# Substitutions in a minibinder against a Companilactobacillus iron-sulfur cluster biosynthesis family protein

The target is an iron-sulfur cluster biosynthesis family protein from Companilactobacillus.

Target sequence: MKLNIKPQAKEYLANKIPTKSNLLLTTTDGANNYANNSATCALVYSFQLIIINKPDSKFSIAVDNNAGYQIWMNPAEEYLFNDGLNLDFSHGSLVLSDNGGVMDSAVPVIDWRNLVK

Starting minibinder, the first reference: SYLVEIIRQVKIIVKELYNEKDKDGARRMREFLEDLLEYVEDKYKKDPSELYYLIILAIRFEMRIVDRIINQ

This is the structural model for those sequences.
């Protein structure tokens, strides 16, 4: 699986996190350890990028990218993603899309490095 | 709302169709989603509420998954 990170999104991420950081790409309710809210009845999927210090074995799918990050995905969530994944930056937010169109127009970056000890 | 519950059930079924690689089930779900989308789009045209808008987005997202199952 490949994620194409557009130039403006690269710049946005570079201002928030070091190169070679470990990131999770997941839904807001797809990772028990990283869920901020209990969103059990959401009509539309919401996605997030989570910064972590240590690999998480639940997230075993490597996502290749053009920005040098170590990005991981949960196999149980793979079905949500088509080919042609793009991460862009527009109107003050990260925008996740695939060949099926926009998946989430406001993807947060959540820092779990400081919340887990 | 019964539409929200229908969408919830659709999500469960679509995940199952994907895991089983059930193309025939996916074709039937595709037909159901097309009919549902037309119905909800007509409702939205007459009453452009946020709820109908979110339901339309949800239907279109599930259709993308279903189309991938069919075309595998």
């Amino acid at each position: 699986m490949k994620l194409n990170i557009k130039p403006q999104a690269k710049e946005y991420l570079a201002n928030k996190i070091p190169t070679k950081s470990n990131l999770l790409l997941t839904t807001t309710d797809g990772a028990n350890n990283y869920a901020n809210n209990s969103a059990t009845c959401a009509l539309v999927y919401s996605f997030q990028l989570i910064i972590i210090n240590k690999p998480d074995s639940k997230f075993s799918i490597a996502v290749d990218n053009n920005a040098g990050y170590q990005i991981w995905m949960n196999p149980a969530e793979e079905y949500l993603f088509n080919d042609g994944l793009n991460l862009d930056f527009s109107h003050g937010s990260l925008v996740l899309s695939d060949n099926g169109g926009v998946m989430d127009s406001a993807v947060p970056v959540i820092d779990w490095r400081n919340l887990v000890k | 709302s019964y539409l929200v519950e229908i969408i919830r059930q659709v999500k469960i079924i679509v995940k199952e169709l994907y895991n089983e690689k059930d193309k025939d089930g996916a074709r039937r779900m595709r037909e159901f989603l097309e009919d549902l989308l037309e119905y909800v789009e007509d409702k939205y045209k007459k009453d452009p509420s946020e709820l109908y808008y979110l339901i339309i987005l949800a239907i279109r997202f599930e259709m993308r998954i279903v189309d991938r199952i069919i075309n595998q």

All structures and binding outcomes here are in silico predictions, drawn from a model's assessment of the interface rather than from measurement.

## 1. L57->F and I65->M

Grafting L57->F and I65->M onto the reference loosens its predicted grip, and neither is kept. Both sit in the binder's third helix. L57 only grazes target V44, whereas F57 lies against V44, V102 and M103. M65 retains the isoleucine's contact with target Y79 and adds L80. The broader contact does not explain the loss, which cannot be assigned to either substitution.

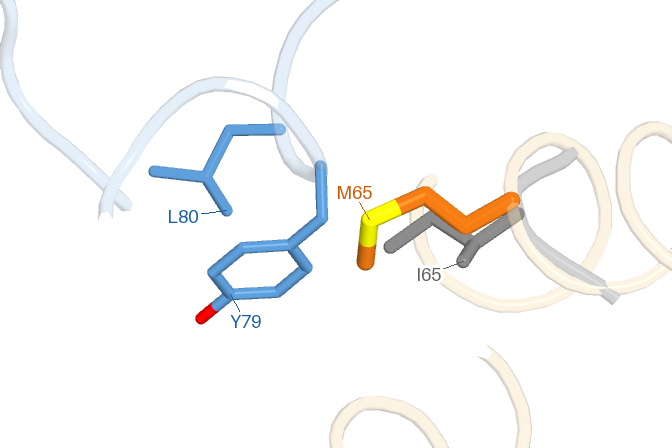
I65->M beside target Y79 and L80, with the old side chain gray, the new one orange and target residues blue. These views use one predicted model apiece and draw its polar contacts as dashes; the text goes by what most predictions agree on, which may be fewer bonds.

## 2. F61->M

With F61->M applied, predicted binding is greatly reduced, and the reference stands. F61, in the third helix, rests against target Y45, L80 and M103, while the mutant cannot be placed reliably on the target. Methionine is also hydrophobic, so this patch probably needs the broad, rigid face of a ring.

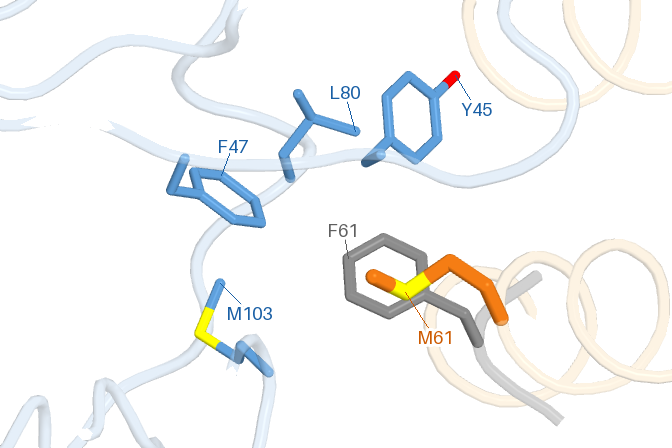
F61->M with target Y45, F47, L80 and M103.

## 3. K15->I

The K15->I mutant loses predicted affinity and is discarded. Both residues, in the binder's first helix, lean on target Y79, so the contacts leave the loss unexplained. A long, flexible lysine may lie along the ring better than a branched isoleucine.

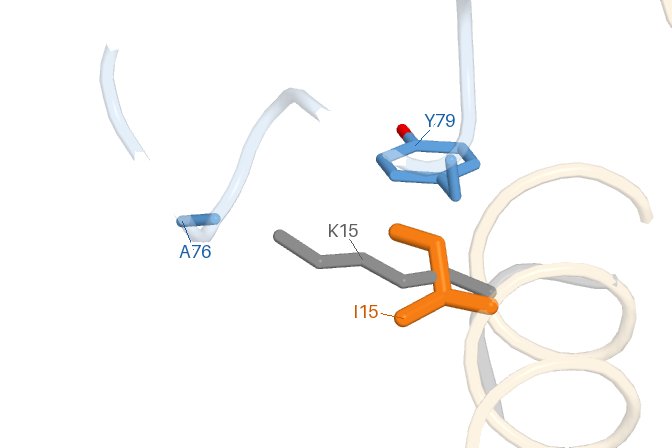
K15->I with target A76 and Y79.

## 4. R64->D

The R64->D mutant's computed affinity increases, making it the new reference. R64, in the third helix, forms a salt bridge with target D98 and touches G100. D64 instead hydrogen-bonds to target N82, despite lying near the like charge of D98. Binder R68 loses its hydrogen bond to N82 and its packing against Y79, and binder L54 leaves target V44. The new bond may help, but these contacts do not readily account for a gain.

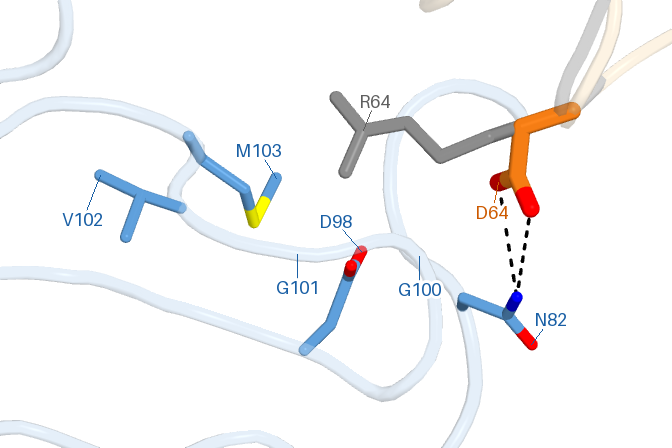
R64->D with target N82, D98 and G100 to M103.

## 5. V4->I and Y18->H

Grafting V4->I and Y18->H onto the reference leaves its predicted grip about unchanged, and neither is adopted. In the first helix, I4 meets target L43 as valine does, and H18 replaces tyrosine against target Y79. Each preserves the character of its side chain, branched or aromatic, which may explain the tolerance.

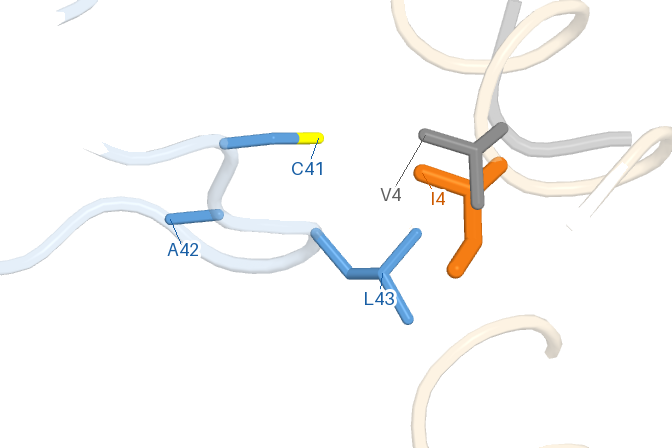
V4->I with target C41, A42 and L43.

## 6. R68->N

With R68->N applied, binding is expected to fall sharply, so arginine stays. From the third helix, R68 hydrogen-bonds to the backbone of target Y79 and F81 and lies against N82. N68 merely brushes N82, and binder D64 loses its bond to that residue too. Asparagine is probably too short to reach the backbone carbonyls.

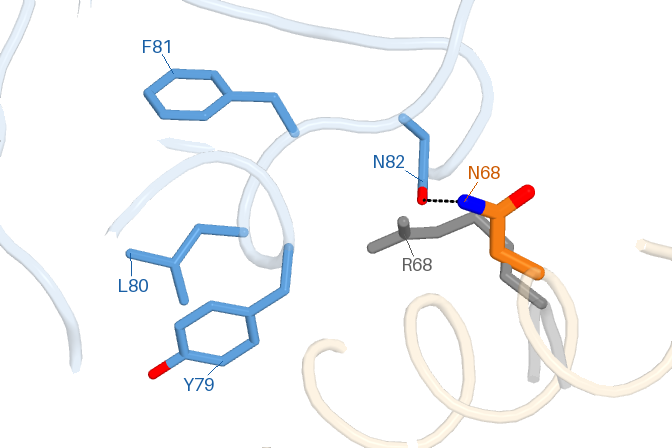
R68->N with target Y79, L80, F81 and N82.

## 7. A58->T

The A58->T mutant roughly keeps its predicted affinity and does not replace the reference. In the third helix, alanine's packing against target L43 gives way to a hydrogen bond from threonine to the L43 backbone. Binder K11 gains a bond to the target A42 backbone but stops packing against L43, while binder E62 bonds to target Y45 and binder L54 regains target V44. The new polar contacts may only repay the cost of shedding water.

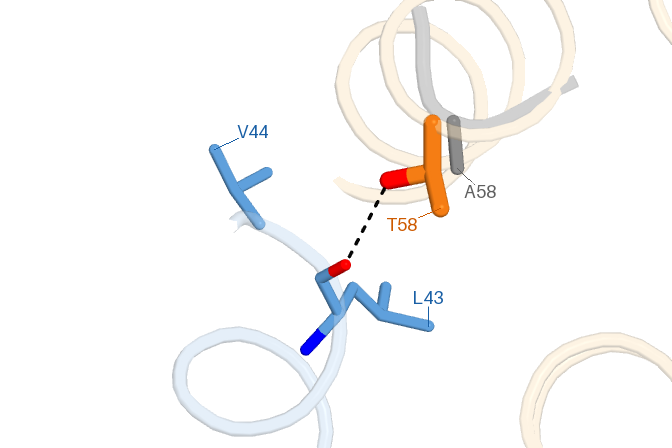
A58->T with target L43 and V44.

## 8. L57->M and D64->R

With L57->M and D64->R, the mutant's modelled affinity decreases, and both are dropped. M57 settles against target V44, which leucine hardly reaches. R64 trades the bond to target N82 for its former salt bridge with D98 and contact with G100, and binder R68 bonds to N82 again. The loss agrees with mutant 4's preference for aspartate, although M57 may contribute.

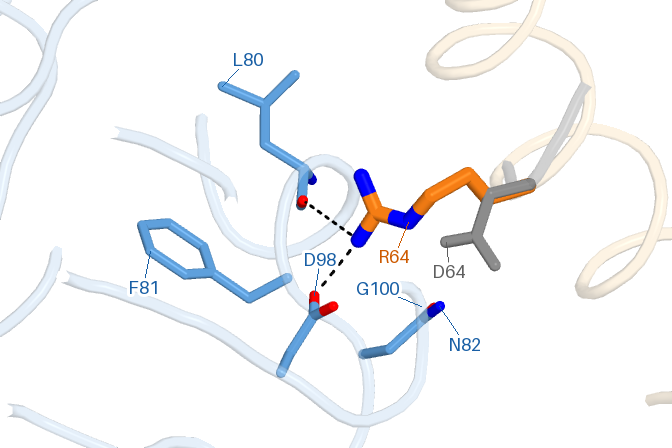
D64->R with target L80, F81, N82, D98 and G100.

## 9. I7->A and R68->A

Grafting I7->A and R68->A onto the reference severely loosens its predicted grip, and neither is retained. No dependable bound structure emerges. Alanine removes most of the first-helix side chain that meets target L43, and at position 68 it cannot donate side-chain hydrogen bonds to the backbone of target Y79 and F81. Losing arginine could suffice, given mutant 6, so the role of I7 is unresolved.

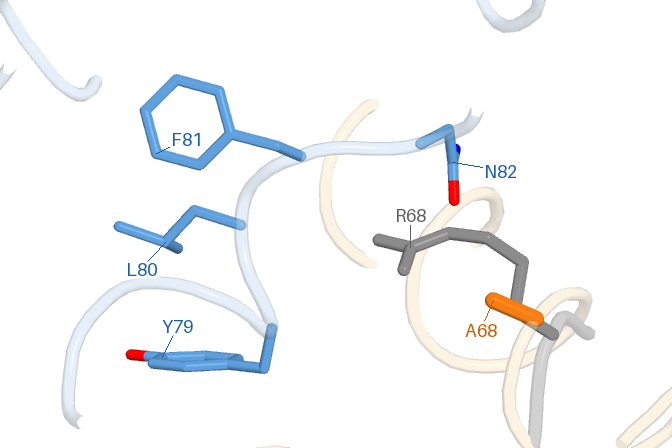
R68->A with target Y79, L80, F81 and N82.

## 10. F61->M

With F61->M applied to the D64-bearing reference, predicted binding is greatly reduced, and phenylalanine stays. Here the ring contacts target Y45 and L80, and with methionine the binder's position is again uncertain. The apparent need for the ring thus holds with either residue at position 64.

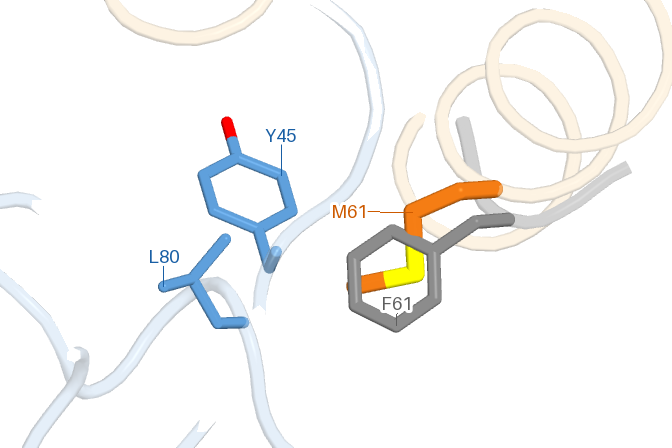
F61->M with target Y45 and L80.

## 11. I7->L and R68->L

The I7->L and R68->L mutant loses much of its predicted affinity and is set aside, with no credible docking arrangement. Leucine is a mild change for the isoleucine beside target L43, but cannot reproduce arginine's bonds to the backbone of target Y79 and F81. Position 68 is the likelier cause, though the pairing prevents a firm assignment.

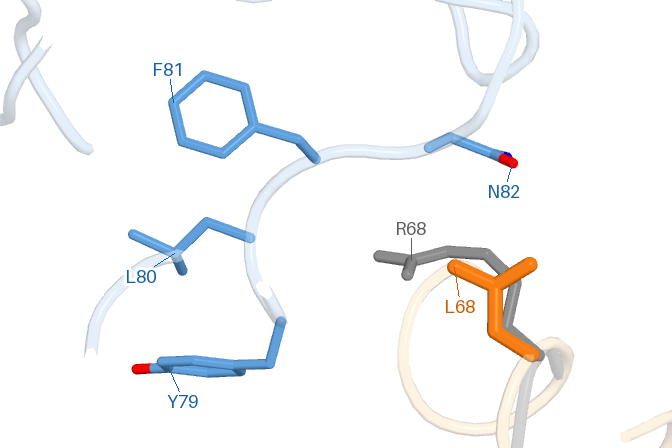
R68->L laid onto the earlier design's pose, with target Y79, L80, F81 and N82.

## 12. R8->F and L57->F

With R8->F and L57->F, computed affinity increases, and this mutant becomes the reference. In the first helix, R8 scarcely meets target A42, whereas F8 covers C41, A42 and L43. F57 makes firmer contact with target V44 than leucine does. Binder L54 also returns to V44, while binder F61 loses target L80. Covering this nonpolar loop plausibly helps, but neither ring is tested alone, and F57 also appears in the less favorable mutant 1.

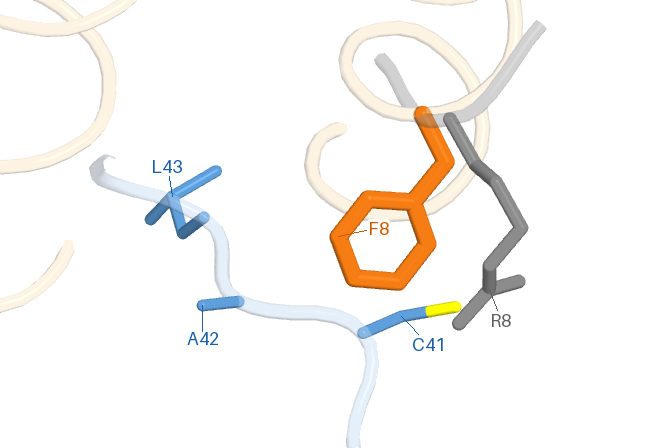
R8->F with target C41, A42 and L43.

## 13. K15->P

Grafting K15->P onto the reference greatly loosens its predicted grip, and lysine is retained. K15 lies along target Y79, whereas the proline mutant has no well-defined placement. Proline lacks both lysine's reach and the backbone NH used in helical hydrogen bonding, so it probably distorts the first helix.

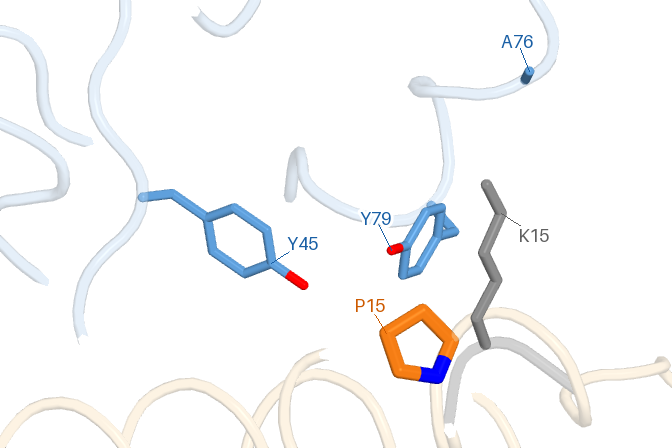
K15->P laid onto the earlier design's pose, with target Y45, A76 and Y79.

## 14. I55->L and D64->R

With I55->L and D64->R applied, predicted binding is reduced, and the reference stands. L55, in the third helix, preserves isoleucine's contact with target L43. R64 again exchanges the bond to target N82 for contacts with D98 and G100, while binder R68 shifts its packing from N82 to Y79. Leucine's share is unknown, but the salt bridge again accompanies a poorer prediction.

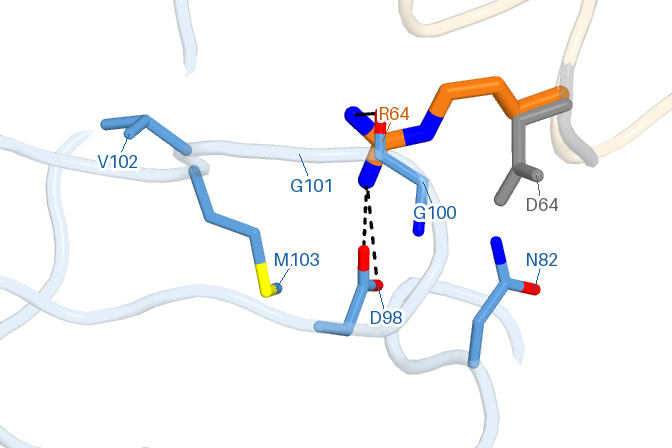
D64->R with target N82, D98 and G100 to M103.

## 15. K15->P and Q72->N

The K15->P and Q72->N mutant loses a great deal of predicted affinity and is discarded. Its bound position cannot be established. Q72, at the binder's C-terminal end, has no persistent target contact, whereas K15 rests on target Y79. Proline alone is comparably damaging in mutant 13, so helix disruption is a sufficient hypothesis.

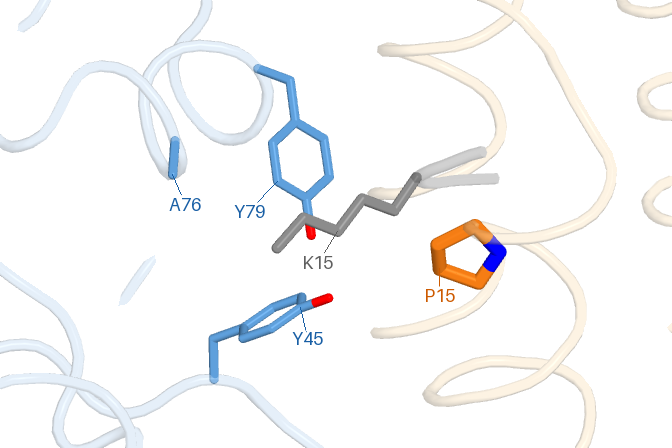
K15->P laid onto the earlier design's pose, with target Y45, A76 and Y79.

## 16. R68->Q

The R68->Q mutant's modelled affinity decreases steeply, and arginine remains. Q68 only skims target Y79, F81 and N82, without arginine's backbone bonds, and binder D64 again loses its bond to N82. Even this longer amide is inadequate, suggesting that the site needs both arginine's reach and its charged guanidinium group.

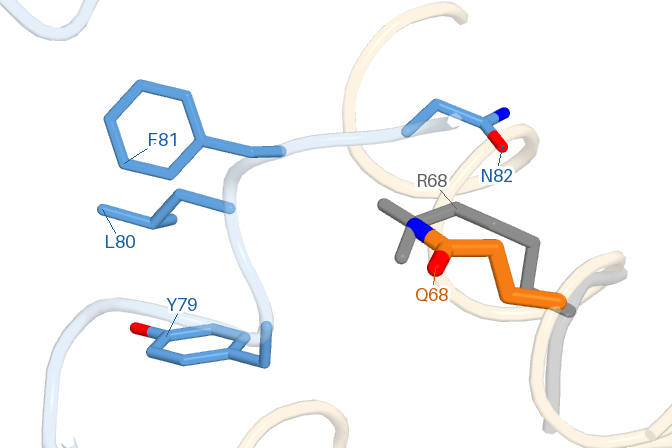
R68->Q with target Y79, L80, F81 and N82.

## 17. F57->M and F61->M

Grafting F57->M and F61->M onto the reference drastically loosens its predicted grip, and both rings are kept. F57 contacts target V44, and F61 contacts target Y45 and M103, but the double methionine mutant yields no trustworthy complex. F61->M alone is similarly harmful, so little can be inferred about position 57.

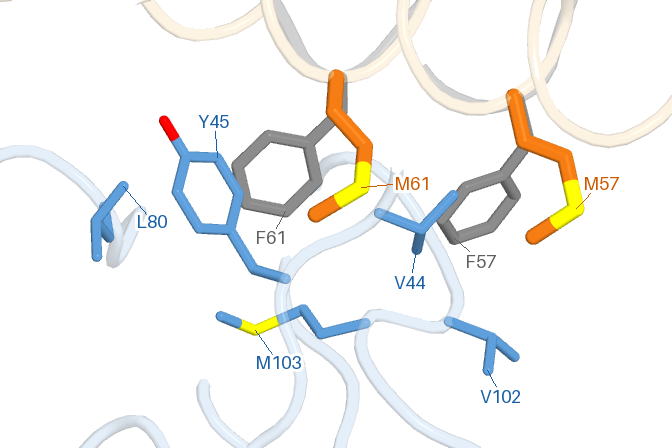
F61->M and F57->M with target V44, Y45, L80, V102 and M103.

## 18. A58->T and E62->I

With A58->T and E62->I applied, predicted binding is enhanced, and both enter the reference. T58 only lightly touches target L43 and V44, much as alanine here grazes L43. Nearby in the third helix, I62 rests against target Y45, which glutamate hardly contacts. Binder K11 gains a bond to the target A42 backbone and contact with Y45, while binder F57 leaves target V44. A nonpolar neighbor plausibly suits the tyrosine ring, and A58->T alone is neutral on an earlier reference, but I62 is never isolated.

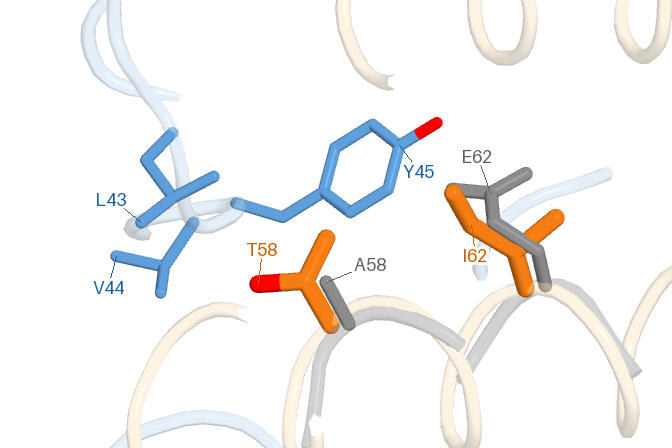
A58->T and E62->I with target L43, V44 and Y45.

## 19. K11->E

The K11->E mutant loses predicted affinity and is not adopted. From the first helix, K11 hydrogen-bonds to the backbone of target A42 and L43 and lies against Y45. E11 keeps only the Y45 contact, and new packing of binder F8 on target A42 and binder F57 on target V44 does not compensate. The likely reason is that a carboxylate cannot donate hydrogen bonds to backbone carbonyls.

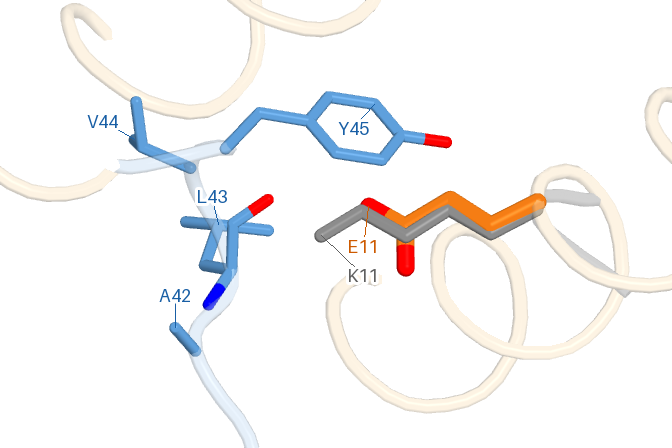
K11->E with target A42, L43, V44 and Y45.

## The resulting design and the target's preferences

Mutant 18 is the best design overall, carrying R8->F, L57->F, A58->T, E62->I and R64->D. Its predicted binding is far better than that of the starting minibinder, and its interface is modelled with confidence.

Final sequence: SYLVEIIFQVKIIVKELYNEKDKDGARRMREFLEDLLEYVEDKYKKDPSELYYLIIFTIRFIMDIVDRIINQ

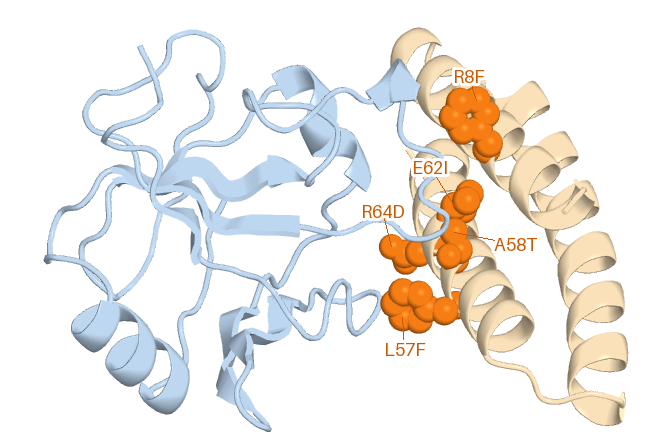
The final complex, with the target pale blue, the binder pale orange and side chains that differ from the start as orange spheres.

The predictions favor an aromatic ring at binder position 61, which in this design meets target Y45, F47, L80 and M103. They also favor long, positively charged donors directed at the target's backbone: R68 at Y79 and F81, and K11 at A42 and L43. At binder position 64, aspartate bonded to target N82 is preferred to arginine paired with D98.

Largely nonpolar contacts complete the modelled interface. Binder I7 and I55 meet target L43, L54 meets V44, F57 meets V102 and M103, and I62 meets Y45. Binder K15, Y18 and I65 surround target Y79, with I65 also reaching L80. The gains involving F8, F57, T58 and I62 come from paired substitutions, and neither F8 nor T58 makes a steady contact in the final model, so their individual value is uncertain.

The predictions argue most strongly against methionine at binder position 61, shorter neutral residues at 68 and proline at 15. Isoleucine at 15, glutamate at 11 and arginine at 64 carry smaller penalties, and an added contact or salt bridge does not by itself signal better predicted binding.